Mutating a minibinder against RNA-free ribonuclease P

Target, RNA-free ribonuclease P from Thermococcus kodakarensis: MKFVLDTSIFVNPEVRKNFGDNPTEAMKTFLSYAEKLFGKVEFYMPPGIYREVMHFVDSEELRPAIELYIIKKPPNVHELKIPAFVVYELIEDIRRRIDKGLRVAEKAVRESVLDTDNVDNIIQKLRRNYRRALREGIVDSKEDFELILLAMELDATIVSADVGILTWAQKMGIKWVDSSVFREVLEGLVEKLEGKNL

Starting binder, 91 residues: HLTMEDFKKQMRDLFKKGKVSREKLRDFFREFMKKIGEERLFEDEAEDMLNEISNYFGSDEFEEDDMMDVLYYFRYYFRPVLIDYFDNPNR

Structure prediction before any mutation:
């Protein structure tokens, strides 16, 4: 059984609290499960995701266990084949975001006519809403897309709380687990391995 | 060029002086984003980021134990430029 991990189980405060009060404690808790499951379950991260997590985990003493139980592997982007529908979905997603950006700009123009004394605030609101419209989805995050590609390559289950990542996993038929229940999944796997699940 | 460890140390020094107000936090992040040439991006996103931080903690003042979660929200809002700066330094 293989899992590809994003950052959320270690660093996202609303998800990470299932594993610990801070990222270092969350990593310690995860590693305790990974140790018990060693040889039966493999845990992977793309190198970029791994680097991001390590910015939050503040313990050199954990590094030997992290290196043993978390496999750093980039997707083989030169040989991995993807269904053509992935390209169509990317194009459609980009077009939808461009459309949203246009609607945000149109709204700002209409507001500027109705409140001419507030143009600077309307422009700031325009820039904020435009960035938000373009930021939604997977298109502008190479690191998040590498999670999906790696899961495809390995026939692995993605672990994430990011709606964009999980939406893509669902579209591509990739198995996924919401990060919020991942600790329960790990506990169940340990119990099955130890024969406690009678 | 500031490393992530140097940045975290500066944040920790800020929080060790006592509770950090929302305004002090904004000023700390603005100064950094200005140094890396991203002040305009910061001004566009900062209010939303600070609102989310305050809503998560239920407070406009933050303690040292809150620092890593504050750092998470800062990274969440500015991830592409922070990855470029900290993880892809060119010298």
């Amino acid at each position: 059984m293989k899992f590809v991990l994003d950052t959320s189980i270690f660093v996202n405060p609303e998800v990470r609290k299932n594993f610990g009060d801070n990222p270092t404690e969350a990593m310690k808790t995860f590693l305790s499960y990974a140790e018990k499951l060693f040889g039966k379950v493999e845990f992977y991260m793309p190198p970029g995701i791994y680097r991001e997590v390590m910015h939050f985990v503040d313990s050199e003493e954990l590094r030997p266990a992290i290196e043993l139980y978390i496999i750093k592997k980039p997707p083989n982007v030169h040989e991995l084949k993807i269904p053509a529908f992935v390209v169509y979905e990317l194009i459609e997603d980009i077009r939808r975001r461009i459309d949203k950006g246009l609607r945000v700009a149109e709204k700002a123009v209409r507001e500027s006519v109705l409140d001419t004394d507030n143009v600077d605030n309307i422009i700031q609101k325009l820039r904020r809403n435009y960035r938000r419209a373009l930021r939604e989805g997977i298109v502008d995050s190479k690191e998040d897309f590498e999670l999906i590609l790696l899961a495809m390559e390995l026939d692995a289950t993605i672990v994430s709380a990011d709606v964009g990542i999980l939406t893509w996993a669902q579209k591509m038929g990739i198995k996924w687990v919401d990060s919020s229940v991942f600790r329960e999944v790990l506990e169940g796997l340990v119990e099955k391995l130890e024969g406690k699940n009678l | 060029h500031l490393t992530m460890e140097d940045f975290k140390k500066q944040m920790r020094d800020l929080f060790k002086k006592g509770k950090v107000s929302r305004e002090k936090l904004r000023d700390f992040f603005r100064e950094f984003m200005k140094k890396i040439g991203e002040e305009r991006l910061f001004e566009d996103e900062a209010e939303d980021m600070l609102n989310e931080i305050s809503n998560y903690f239920g407070s406009d003042e933050f303690e040292e134990d809150d620092m890593m979660d504050v750092l998470y929200y800062f990274r969440y809002y500015f991830r592409p430029v922070l990855i470029d700066y900290f993880d892809n330094p060119n010298r």

The target site had a largely nonpolar patch around V11, P13 and F56, with H55 and the acidic E52, E143 and D144 alongside. The binder's helix 4 lay across this surface, and helix 1 reached H55. Helix 3 faced the target's basic stretch of R127, R128, R131, R132 and R135.

All structures and binding outcomes here were computed, not measured. Each candidate was made from, and compared with, the working design, meaning the best one up to that point.

1. D65N removed a charge from a helix 4 residue with no lasting target contact. Predicted binding was unchanged, and the starting design stayed. The asparagine found no partner either, so this charge probably mattered little.

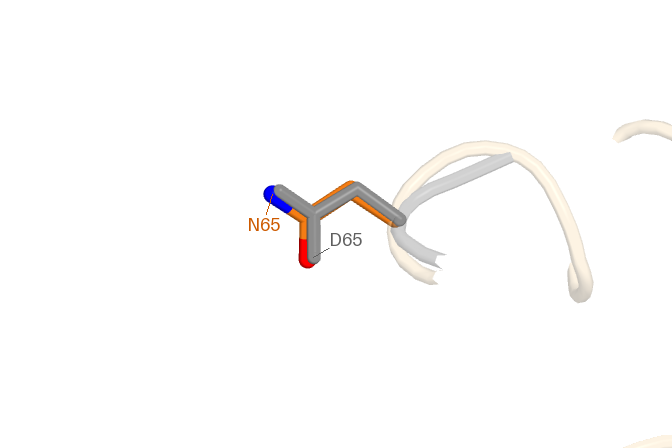
D65N, with the old side chain gray and the new one orange; target residues, blue in close-ups, are too distant to appear here. The close-ups each come from a single predicted structure, whose polar contacts are dashed; only those that persist from model to model count as bonds in the text.

2. Y56M, Y72F, R75N and D87Y came together. Binder Y56 had touched target P13 and E14, while Y72 covered V11, N12 and P13 and hydrogen-bonded to N12. R75 had paired with target E52, and D87 had met R51 and H55. The candidate was predicted to bind worse and was dropped. M56 and Y87 preserved their contacts, but F72 lacked the hydrogen bond and N75 only grazed target E52 and F56. Either loss could have contributed.

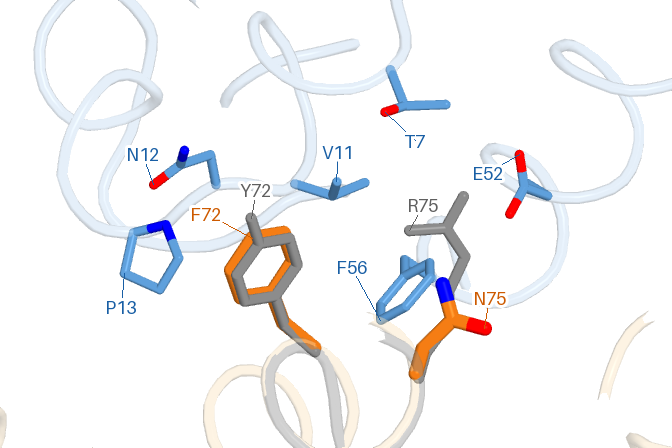
Y72F and R75N beside target T7, V11, N12, P13, E52 and F56.

3. M68T shortened a helix 4 side chain that rested against target F56. The model saw no real difference in binding, so methionine stayed. Threonine leaned on target P23 instead, perhaps trading one modest contact for another.

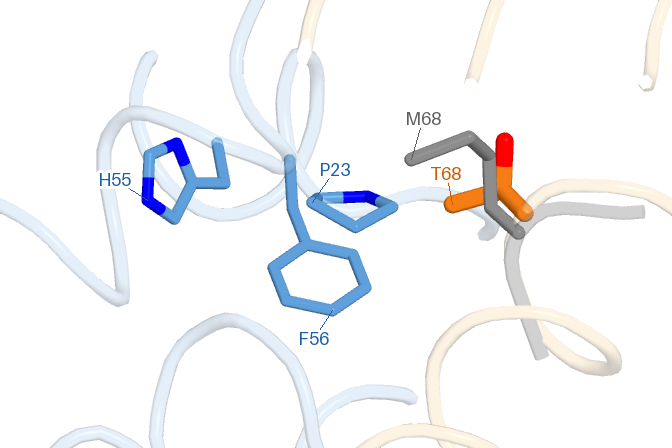
M68T with target P23, H55 and F56.

4. M4H replaced the helix 1 methionine lying against target H55. It was predicted to boost binding and entered the working design. Histidine lay against the same residue, and binder K8 gained a salt bridge to target D58, although R75 lost its bridge to E52. A polar ring may have suited the target histidine better than a flexible, greasy chain did.

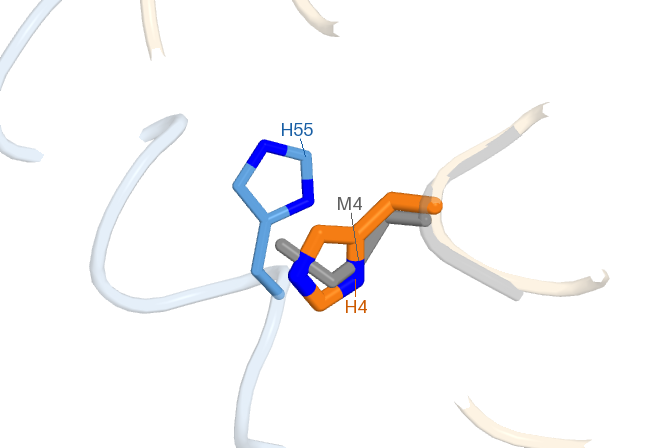
M4H next to target H55.

5. Y72H changed the helix 4 tyrosine that touched target V11, N12, P13 and, by now, F56. The candidate was slightly less likely to bind, by the model, and was set aside. Histidine lost the V11 contact and the hydrogen bond to N12, and binder R79 let go of target S141 and D144. The smaller, more polar ring probably covered this patch less well.

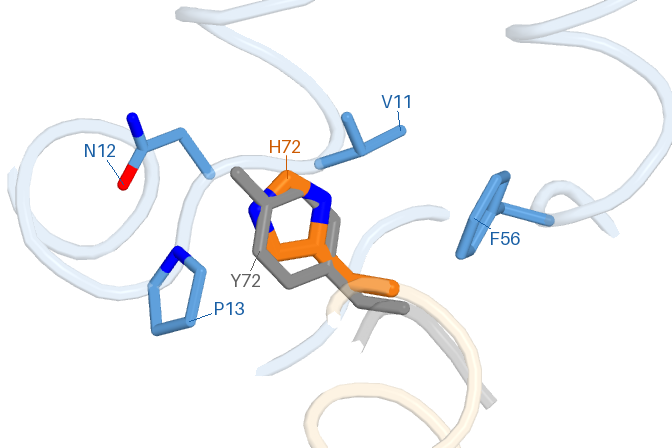
Y72H among target V11, N12, P13 and F56.

6. R40W, D48Y, L71W and Y72V spanned helices 3 and 4. Binder R40 had sat against target R127, D48 had paired with R132, L71 had touched F56, and Y72 had covered the patch around P13. Predicted binding was greatly reduced, and the set was discarded. The binder could not be placed reliably, leaving no new contacts to interpret. Losing the ring at 72 while crowding position 71 was one possible cause.

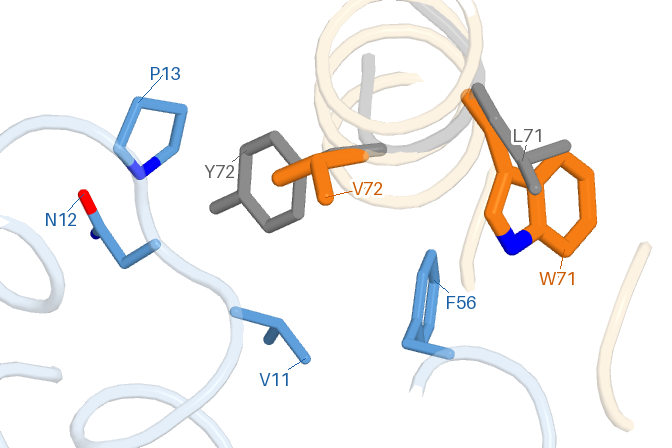
Y72V and L71W with target V11, N12, P13 and F56.

7. E43L swapped a helix 3 glutamate that only brushed target Q124. It was expected neither to help nor to hurt, and was not kept. Leucine hydrogen-bonded to Q124 through its backbone, an interaction that asks little of the side chain.

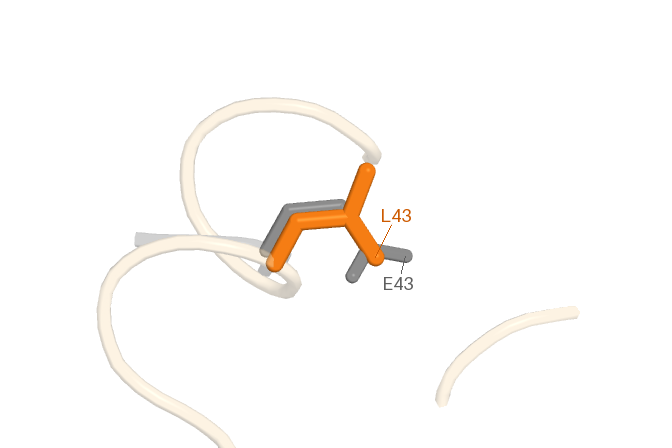
E43L on the binder, with no target residue near enough to show.

8. E45Q neutralized the helix 3 partner of target R135. Predicted binding stayed level, and glutamate remained. Glutamine hydrogen-bonded to R135 and lay against target R131, which may have made up for the missing salt bridge.

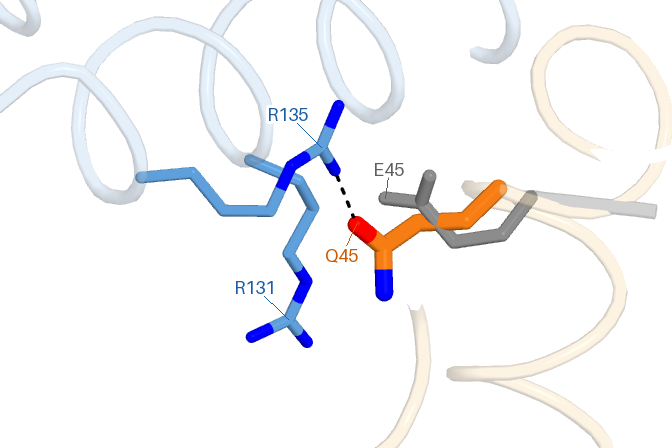
E45Q facing target R131 and R135.

9. R75W replaced a helix 4 arginine that, in the working design, touched target F56 without pairing with E52. This candidate was predicted to bind better and was carried forward. Tryptophan spread across target E52, H55 and F56, while binder D87 gained a salt bridge to R51. The broad, rigid indole likely matched the neighboring target rings better than an unpaired arginine had.

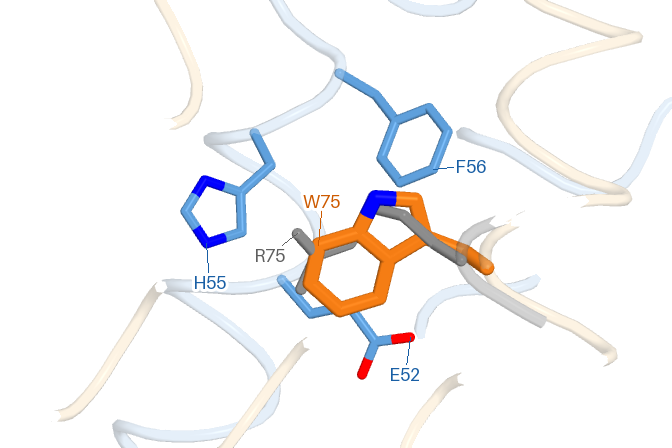
R75W alongside target E52, H55 and F56.

10. D6E, D13E, E38Q and R40E were combined. Of the old residues, only R40 was consistently near the target, close to the similarly charged R127. Predicted binding was about the same, and the set was not adopted. E40 formed a salt bridge with R127, while the others stayed out of contact. Surface ion pairs often yield little because water competes for both charges, which may have applied here.

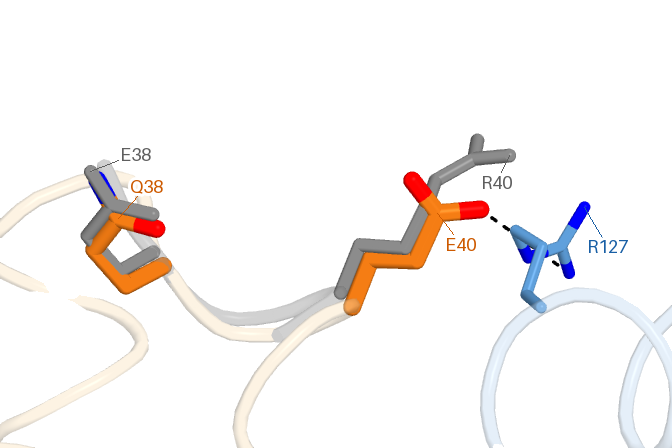
R40E and E38Q with target R127.

11. E45V, L71M, Y72F and R79K all altered contact residues. Binder E45 had paired with target R135, L71 had touched F56, Y72 had hydrogen-bonded to N12, and R79 had linked E52, S141 and D144. The candidate was about as likely to bind, by the model, so the working design stood. V45 merely skimmed target R131 and K79 held only E52, but M71 and F72 maintained the packing. This suggested that the ring at 72 mattered more than its hydroxyl.

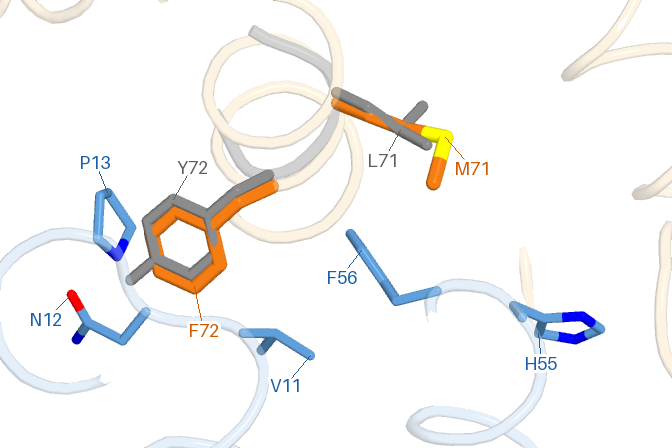
Y72F and L71M near target V11, N12, P13, H55 and F56.

12. R40E, A46S, D65N and M68I came as a group. Binder R40 had been near target R127, M68 had touched P23 and F56, and A46 and D65 had no regular partners. Predicted binding was slightly improved, and all four joined the working design. E40 paired with R127, I68 kept methionine's contacts, and S46 and N65 stayed off the target. Relieved repulsion or a stiffer side chain at 68 might have helped, but no mutation could be credited alone, and earlier candidates with R40E or D65N had shown no gain.

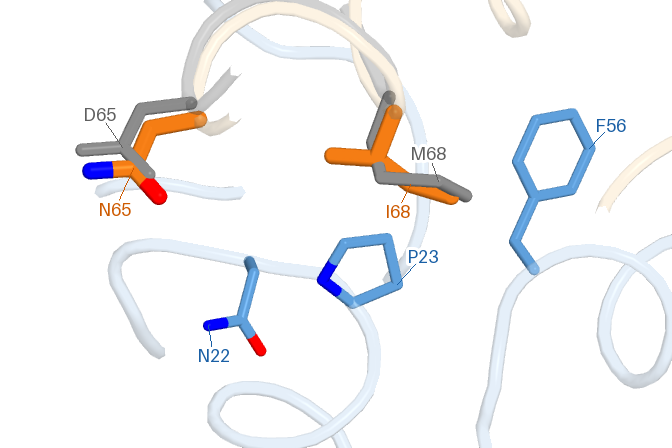
M68I and D65N with target N22, P23 and F56.

13. Y73W enlarged a helix 4 ring resting on target P13. The binding prediction hardly moved, and tyrosine stayed. Tryptophan rested on the same proline, which presumably offered little extra surface to a larger ring.

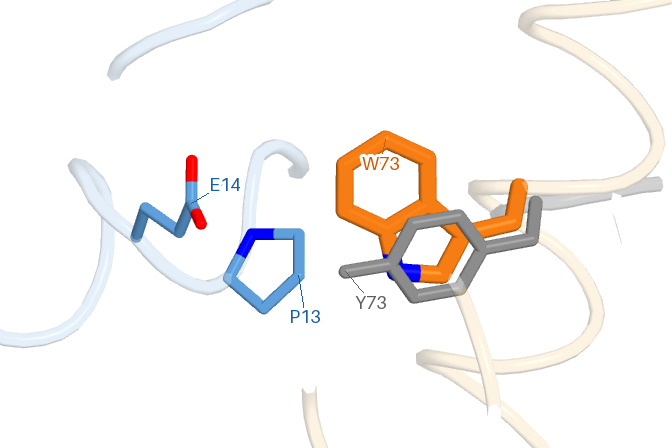
Y73W beside target P13 and E14.

14. K8S removed the helix 1 lysine that paired with target D58 and hydrogen-bonded to the backbone of H55. Predicted binding was unchanged, and lysine was retained. Serine made no lasting contact, so those polar links apparently added little, or were offset by shifts such as binder D87 pairing with target R51.

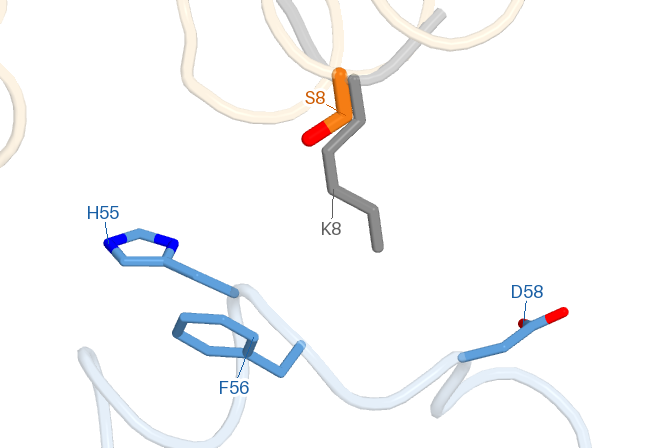
K8S with target H55, F56 and D58.

15. H4N, D44Y, L71M and I83N were tried together. Binder H4 had engaged target H55, D44 had bridged R127 and R131, L71 had touched F56, and I83 had touched E143. The candidate was predicted to bind about equally well and was not kept. N4 hydrogen-bonded to the target's H55 backbone, Y44 to R127 and N83 to E52, while M71 stayed on F56. New hydrogen bonds may have balanced the lost salt bridges.

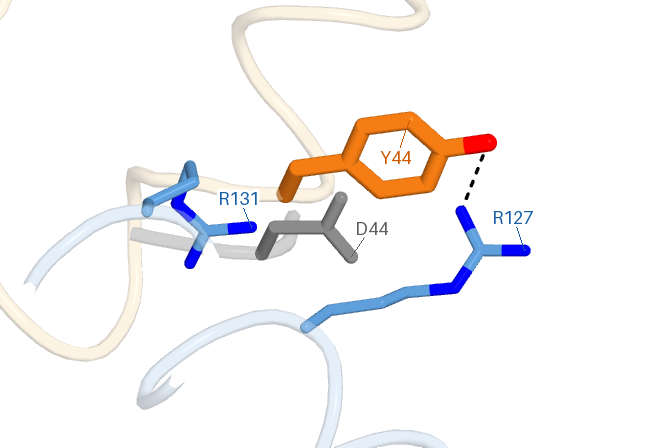
D44Y facing target R127 and R131.

16. I68D put an acid where isoleucine had nestled against target P23 and F56. It was predicted to diminish binding and was rejected. Aspartate still touched P23, but left F56 and sat near the target's acidic D58. Since threonine had given up F56 without penalty, charge repulsion or the cost of stripping water from a carboxylate seemed the likelier cause.

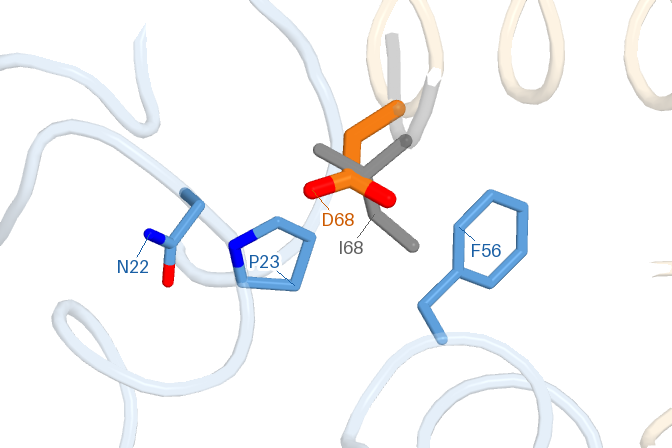
I68D near target N22, P23 and F56.

17. L41Y, I68M, Y72D and Y73L changed packing residues on helices 3 and 4. Binder L41 had touched target R131, I68 had met P23 and F56, and both tyrosines had lain against P13, with Y72 also reaching V11 and N12. The candidate was far less likely to bind, by the model, and was abandoned. Its position on the target was too uncertain to assign contacts. Methionine had been tolerated at 68, so suspicion fell mainly on removing both rings and bringing a charge to the nonpolar patch, though neither was tested alone.

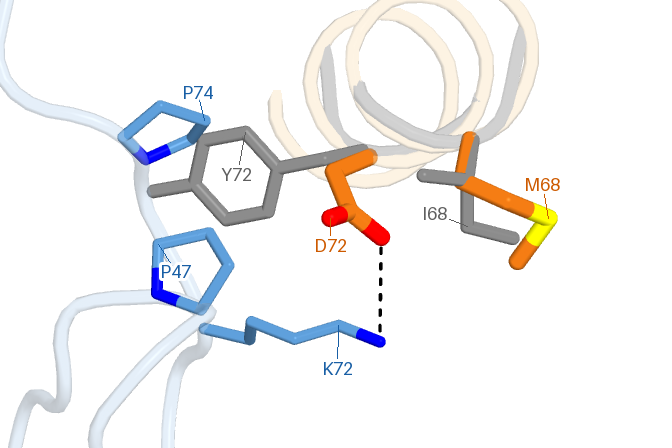
Y72D and I68M, with the previous binder superimposed on the new pose, beside the target's P47, K72 and P74.

18. Y56V trimmed a helix 3 tyrosine that lay over target P13 and E14. No real effect on binding was predicted, and tyrosine remained. Valine scarcely reached E14, suggesting that this ring was peripheral to the interface.

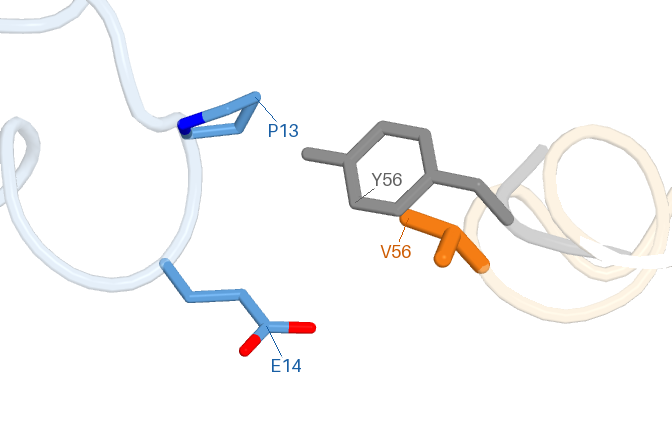
Y56V with target P13 and E14.

19. E45Y put a ring in place of the glutamate paired with target R135. Predicted binding held steady, and the mutation was left out. Tyrosine made only glancing contact with target R131, R132 and R135. As with glutamine and valine here, the salt bridge appeared dispensable.

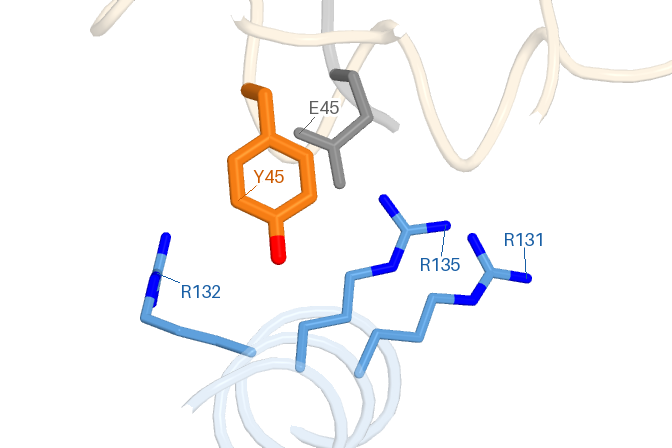
E45Y opposite target R131, R132 and R135.

The best design overall was candidate 12, carrying M4H, R40E, A46S, D65N, M68I and R75W. It was predicted to bind far better than the start, and its interface was modelled with confidence.

Final sequence: HLTHEDFKKQMRDLFKKGKVSREKLRDFFREFMKKIGEEELFEDESEDMLNEISNYFGSDEFEENDMIDVLYYFWYYFRPVLIDYFDNPNR

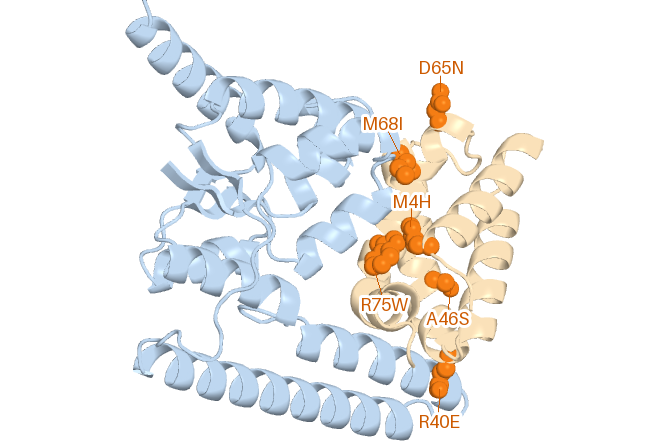
The final complex, with the target pale blue, the binder pale orange and side chains that differ from the start as orange spheres.

Overall, the predictions favored rings against the target's H55, F56 and the patch around P13. The clearest gains came from histidine at binder position 4 and tryptophan at 75, both touching target H55, although asparagine at 4 was tolerated in a combination. Position 72 appeared to need a large aromatic side chain: tyrosine served, phenylalanine passed in one combination, and histidine fell slightly short. Around these, the favored design had isoleucine at 68 and leucine at 71 against target F56, and an aromatic residue at 73 against P13.

Binder acids at 40, 44, 45 and 48 complemented the target's arginines, and R79 reached its E52 and D144, but individual salt bridges often seemed expendable. Positions 8, 43, 45, 56 and 65 accepted the single mutations tried. The predictions argued against an acid at 68, near target D58, and against combinations that took the ring away from position 72.